User: The target is an SRPBCC family protein from Bacteroidota.

Target sequence: MSNTNYFKELQIAVSPNVVFKVITTEIDKWWTVHSNVANKLNDRLTVRFGETTVKEMLITELEENQNLTWKVTKAFIDIKELSKKDEWVNTEIKWTIKATDKGSQINFVHIGLTSEFECYNACKGGWNFFLNSLKQYLETGKGNPYIPE

Starting binder: NELEEMTRRVAARYFSGAIDMDQFVDAIDEYSDEEVDEILRIIRRMFELDDAEYEYFRRLVKEARRKKRQ

Here is the predicted structure of the unmutated complex.
Amino acid sequence: MSNTNYFKELQIAVSPNVVFKVITTEIDKWWTVHSNVANKLNDRLTVRFGETTVKEMLITELEENQNLTWKVTKAFIDIKELSKKDEWVNTEIKWTIKATDKGSQINFVHIGLTSEFECYNACKGGWNFFLNSLKQYLETGKGNPYIPE
Amino acid sequence: NELEEMTRRVAARYFSGAIDMDQFVDAIDEYSDEEVDEILRIIRRMFELDDAEYEYFRRLVKEARRKKRQ
């Protein structure tokens, strides 16, 4: 398990088209208010946390309502304890959305985010929290995005 | 449920890299030792920390809190 990419499977009580719309156009509702819409091939997504932490992704694969790949092109994770602050660069985040009888299944993989990264535990905790924020937003209309101090 | 709301916001800032451990401890400075124990339990649940991650985080918080009180 130590060299396994971060993975999360979510069961969501809404249809794939709603899931896809939220992941691409309502990132500010579940991840960070400092974000932008990115819903077409070659769009860029920038997300910010605090004054200095930033991640930039390029959409390199997209099949509407089915799958989406974010390739991380820039990253600076400003956690004091990290000697390496750009480990997300060149990793990939893959979303797969499948219809189910009760809504959707999301398979989320962060390719390259393994226990070999200094940032692994912090980033795993962050994804666990924000993917639950996404599920909550999708199912109730209320998420838990990062909001400035 | 004000403690959960505060915890959610502050911990999300820490785990996203918006603040460091010193800033985290400053943000919860007003709480008693018992309330901090509850904050840690909430964080374990919300961020799905396993046993090793939880014990490491808990020790980091307790140590930083102790140093601040000097």

All structures and binding changes here are computed predictions, with no measurement to confirm them.

What do A12->K and S16->G do together in the binder's first helix?

Model: They are predicted to strengthen binding, so this mutant becomes the baseline. K12 keeps the alanine's contact with target F129 and also reaches target P145, packing against it and hydrogen bonding to its backbone. S16 rested on target F49 and F130, which G16 only grazes. A few contacts fade elsewhere, including binder E48's hydrogen bond to target N132. Lysine's longer reach may explain the gain, but neither swap is tested alone.

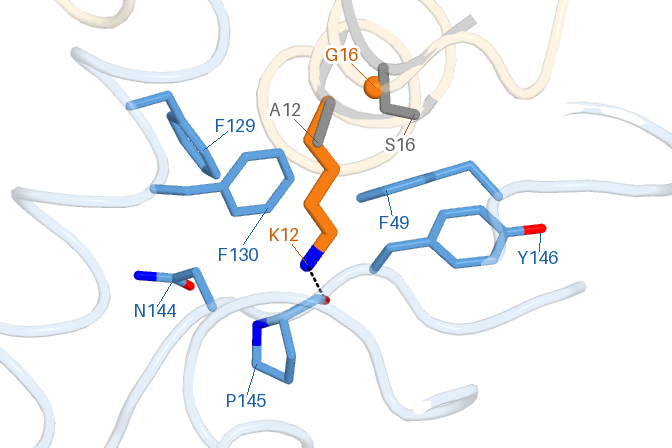
A12->K and S16->G near target F49, F129, F130 and P145, with old side chains gray, new ones orange and target residues blue. Here and below, any dashes link polar atoms that lie close in one sampled model; the text follows the consensus of the predictions, so the two can differ.

User: What about F47->L with E53->K?

Model: This mutant scores far below the baseline. In helix 3, L47 still meets target G125 and N128 but loses the phenylalanine's packing against F129. In helix 4, K53 gives up the glutamate's salt bridge to target K124 and brings a like charge instead. Either loss could be responsible.

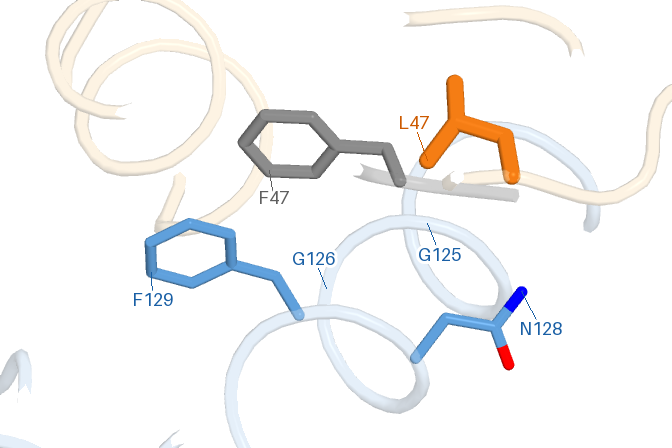
F47->L beside target G125, N128 and F129.

User: And M46->L, in helix 3?

Model: Predicted binding is essentially unchanged, and the baseline keeps M46. Methionine and leucine both just brush target F129, so exchanging these similarly sized hydrophobic side chains seems to matter little.

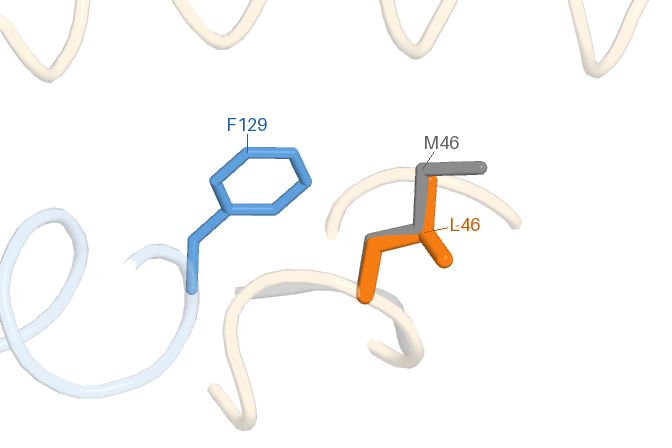
M46->L beside target F129.

User: How does M6->R fare?

Model: It scores level with the baseline and is not kept. Neither side chain at this spot in helix 1 makes lasting contact with the target, which probably explains why the new charge has so little effect.

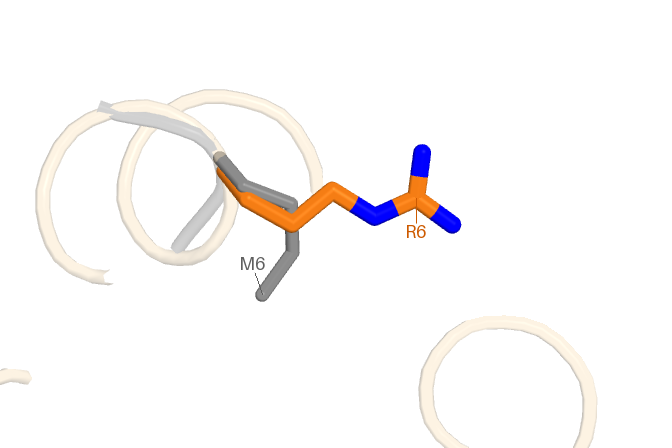
M6->R, with no target residue near enough to draw.

User: What happens with R13->M, further along that helix?

Model: Binding is predicted to stay about the same, so R13 remains. Arginine lies against target Y146 and E149, while methionine keeps only Y146. This suggests that a long side chain against the aromatic ring is enough, with or without a positive charge.

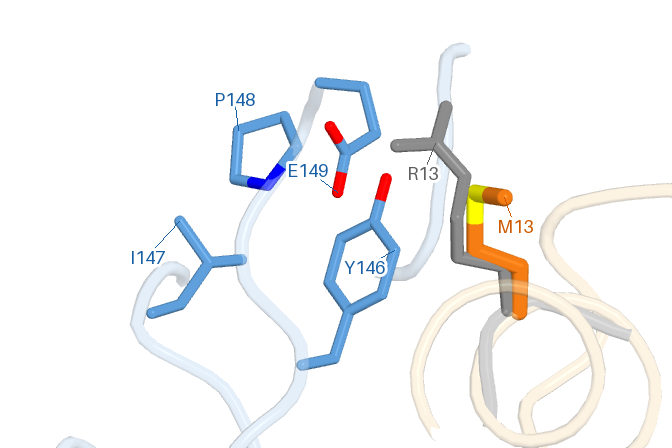
R13->M near target Y146 and E149.

User: And A18->G, in the loop after helix 1?

Model: The swap is predicted to weaken binding. The alanine's methyl group sits against target F49 and Y146, whereas glycine only skims them and G50. Losing that small hydrophobic contact is a likely cause, and glycine may also loosen the loop.

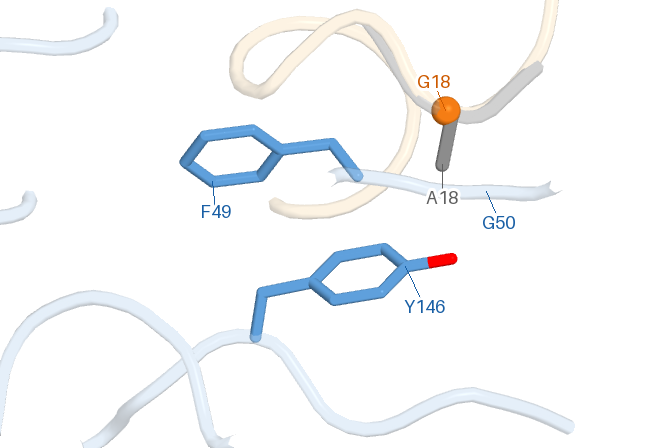
A18->G beside target F49, G50 and Y146.

User: What does M46->Y do?

Model: It scores below the baseline. Tyrosine makes the same glancing contact with target F129 as methionine, so the contacts don't explain the drop. Since leucine is tolerated, the bulkier, more polar ring may simply fit less well.

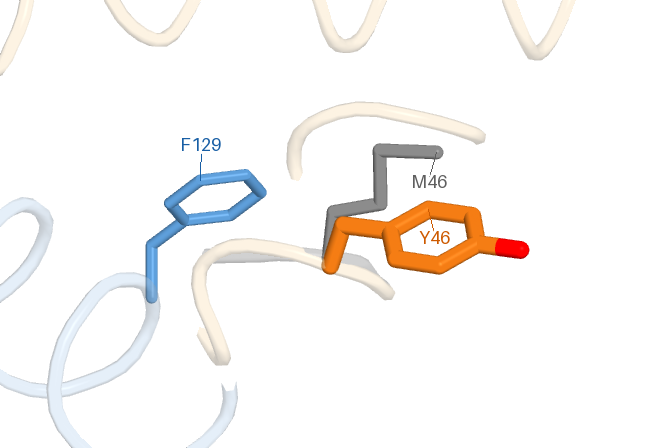
M46->Y next to target F129.

User: What about E48->R, in the loop after helix 3?

Model: Binding is predicted to weaken sharply. E48 forms a salt bridge with target K8 and packs against N128. Arginine loses both and gains a hydrogen bond to target N132, which apparently cannot make up for reversing the charge near a lysine.

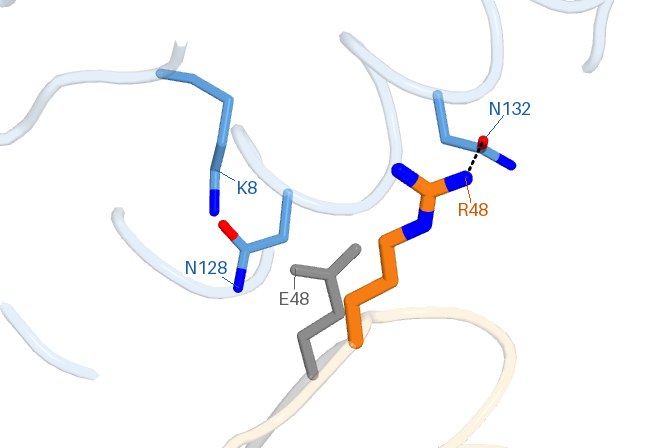
E48->R near target K8, N128 and N132.

User: How do F15->S and D20->A fare together?

Model: They score far below the baseline, and the mutant has no reliably predicted position on the target. In the baseline, F15 in helix 1 covers target A122 and G125, and D20 in the following loop leans on target K80. The swaps remove a large hydrophobic ring and a negative charge near a lysine, but their effects can't be separated.

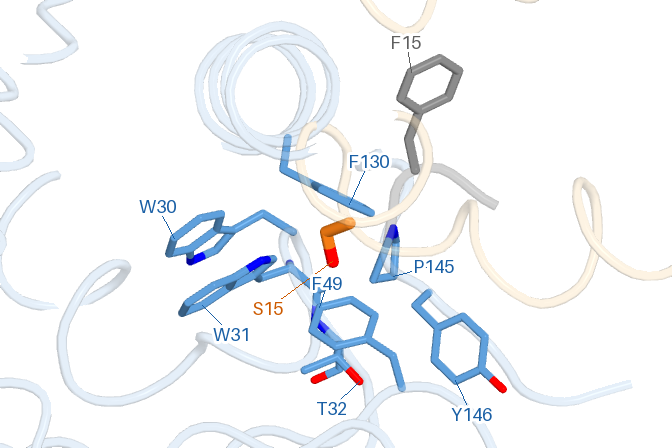
F15->S, with the mutant laid onto the earlier design's pose and target W31, F49, F130 and Y146 drawn.

User: And G17->L?

Model: A large weakening of binding is predicted. G17, in the loop after helix 1, hydrogen bonds through its backbone to target T53. With leucine, the binder's placement becomes too uncertain to read new contacts. Glycine may permit a backbone shape, or a close approach, that leucine cannot.

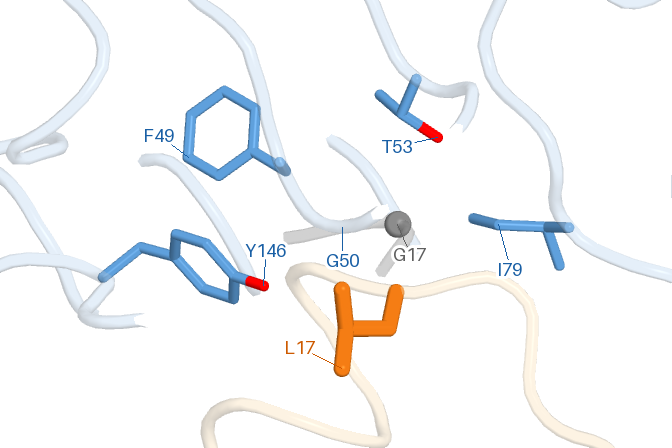
G17->L near target F49, G50, T53 and I79.

User: What does F47->Y do?

Model: It falls far below the baseline. Like phenylalanine, tyrosine packs against target G125 and F129 and keeps the backbone hydrogen bond to N128, so the contacts leave the result unexplained. Perhaps the added hydroxyl is crowded or buried without a partner.

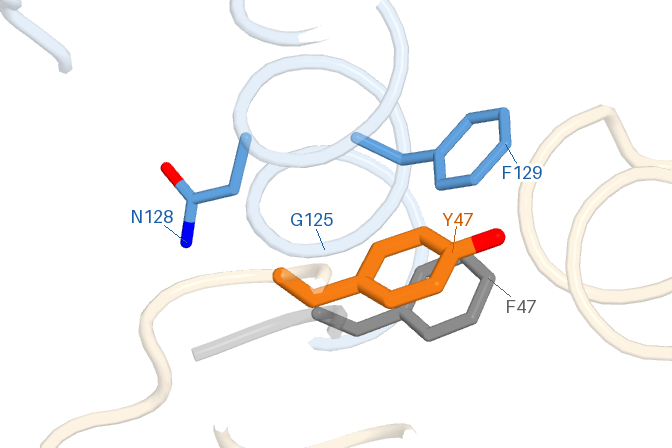
F47->Y beside target G125, N128 and F129.

User: How about Y56->R, in helix 4?

Model: This mutant scores above the baseline and replaces it, carrying K12, G16 and R56 forward. The tyrosine has no lasting contact with the target, and arginine only grazes target N121. Meanwhile, binder E53 stops packing on N121, and binder D20 sits near the like charge of target E81. These shifts offer no clear reason for the gain.

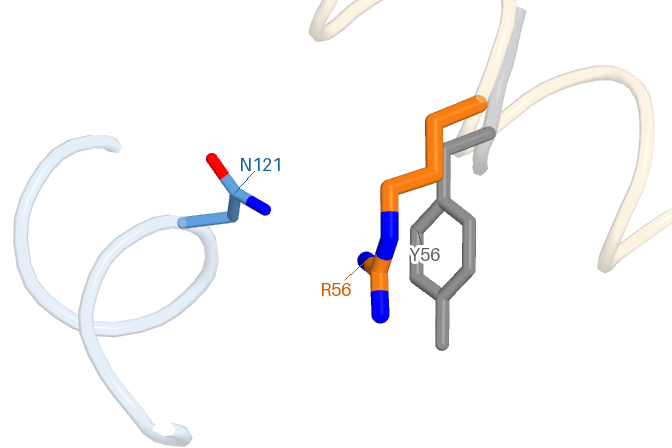
Y56->R near target N121.

User: What happens with E48->K and E53->I?

Model: The pair is predicted to weaken binding greatly, leaving no dependable model of the complex. In the baseline, E48 pairs with target K8 and E53 with target K124. Lysine reverses the first charge and isoleucine removes the second. Losing both salt bridges is a plausible cause, though the share of each is unknown.

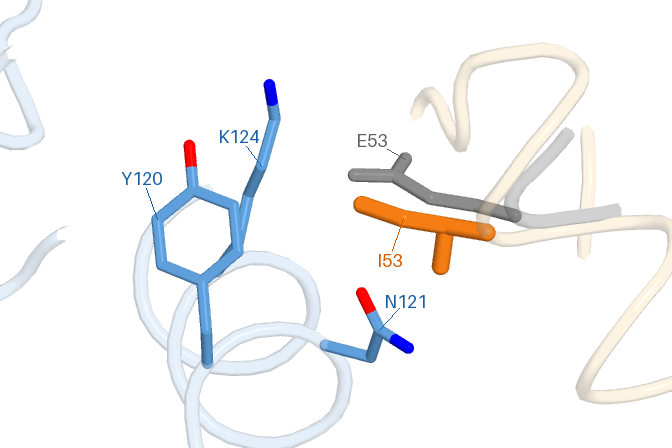
E53->I near target Y120, N121 and K124.

User: And D20->R with E53->R?

Model: This mutant scores far below the baseline and docks differently. R20 leaves target K80, where the aspartate rested, and forms a salt bridge with target E149. R53 loses the bridge to target K124 and finds no steady partner. Putting positive charges near both lysines may disfavor the original arrangement, and a new salt bridge does not guarantee a better design.

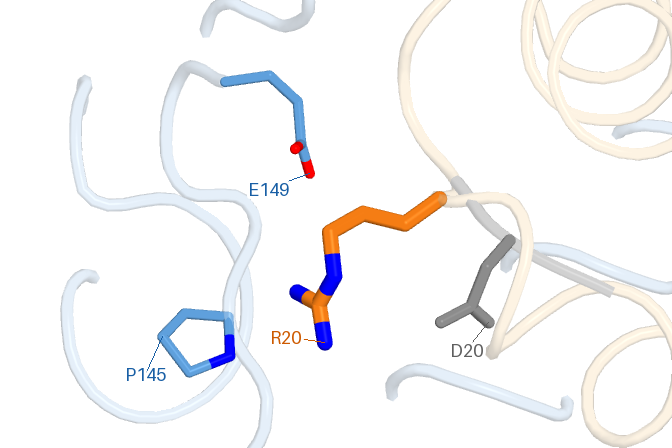
D20->R with target P145 and E149, the old binder laid onto the new pose.

User: What about D22->T, in helix 2?

Model: Predicted binding weakens sharply, and the binder's position becomes uncertain. D22 packs against target K80 and forms a salt bridge with it, which neutral threonine cannot do. As this swap comes alone, it suggests that the charge pair helps hold the binder in place.

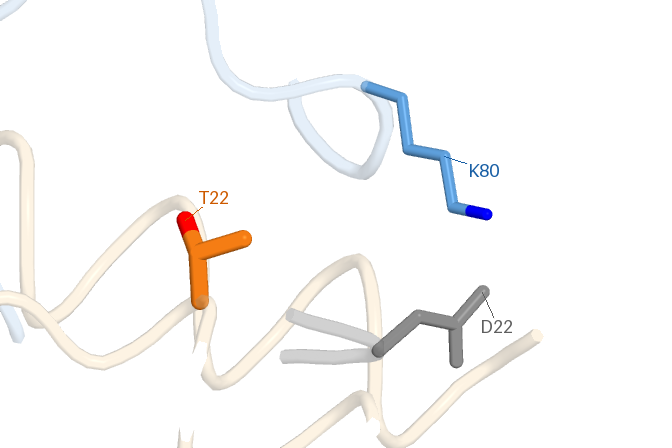
D22->T near target K80, with the mutant laid onto the earlier design's pose.

User: How do G16->F and F47->T fare?

Model: Together they score far below the baseline. Where G16 only skimmed the target, F16 reaches in among its W31, F49, W88, C123, G126, W127 and F130. T47 keeps target G125 and N128 but loses F129. The new ring may be too crowded, or its packing may be outweighed by the loss of F47, so this mutant can't settle whether F16 is useful.

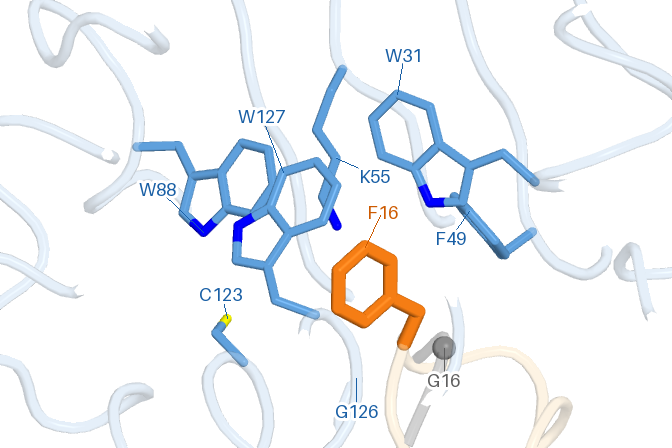
G16->F among target W31, F49, W88, C123 and W127.

User: And F15->H?

Model: It is predicted to weaken binding. Histidine rests on target A122 and G125 just as phenylalanine does, but its ring is smaller and more polar. Those small target residues leave a flat stretch of helix that probably suits a broad hydrophobic ring better.

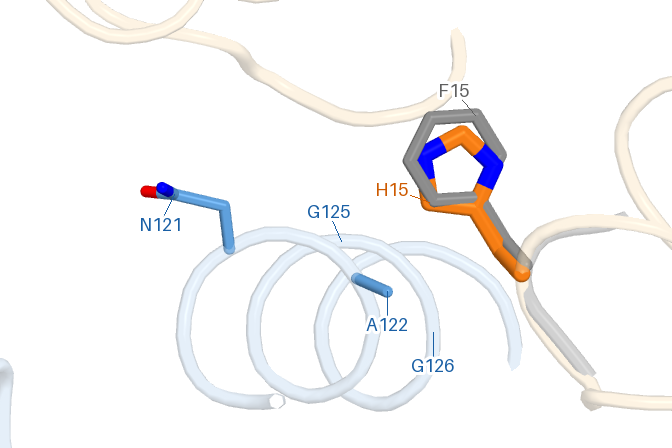
F15->H beside target A122 and G125.

User: Which design comes out best overall?

Model: The one with A12->K, S16->G and Y56->R, which is predicted to bind much more strongly than the start.

Final binder: NELEEMTRRVAKRYFGGAIDMDQFVDAIDEYSDEEVDEILRIIRRMFELDDAEYERFRRLVKEARRKKRQ

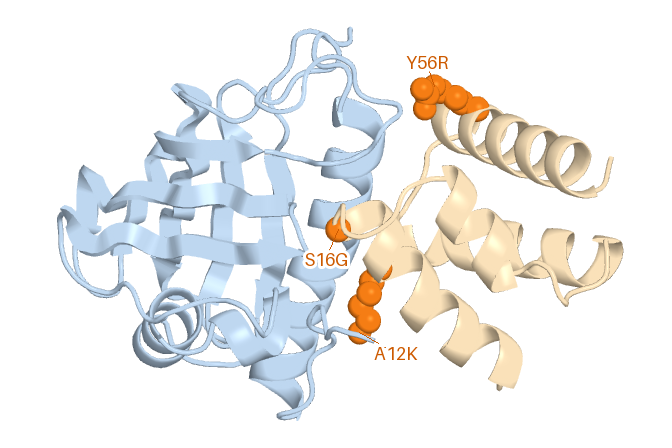
The final complex, with the target pale blue, the binder pale orange and side chains that differ from the start as orange spheres.

User: What does this target want from a binder?

Model: The predictions favor hydrophobic rings against the target helix that carries A122, G125 and F129, with phenylalanine at binder positions 15 and 47. Even similar rings, histidine at 15 and tyrosine at 47, score lower. In the loop after helix 1, they favor glycine at 17, bonding to target T53, and alanine at 18, against target F49 and Y146.

They also favor acidic side chains facing the target's lysines: binder D22 with K80, E48 with K8 and E53 with K124. The case is clearest for D22 and E48, since E53, like D20, changes only alongside other swaps.

Binder K12, reaching target P145, and G16 are favored as a pair, and R56 is favored for reasons that remain unclear. Positions 6, 13 and 46 tolerate arginine, methionine and leucine respectively. The changes the predictions advise against are removing or reversing the acidic charges, making the rings more polar, adding bulk at 17, trimming 18 to glycine and placing tyrosine at 46.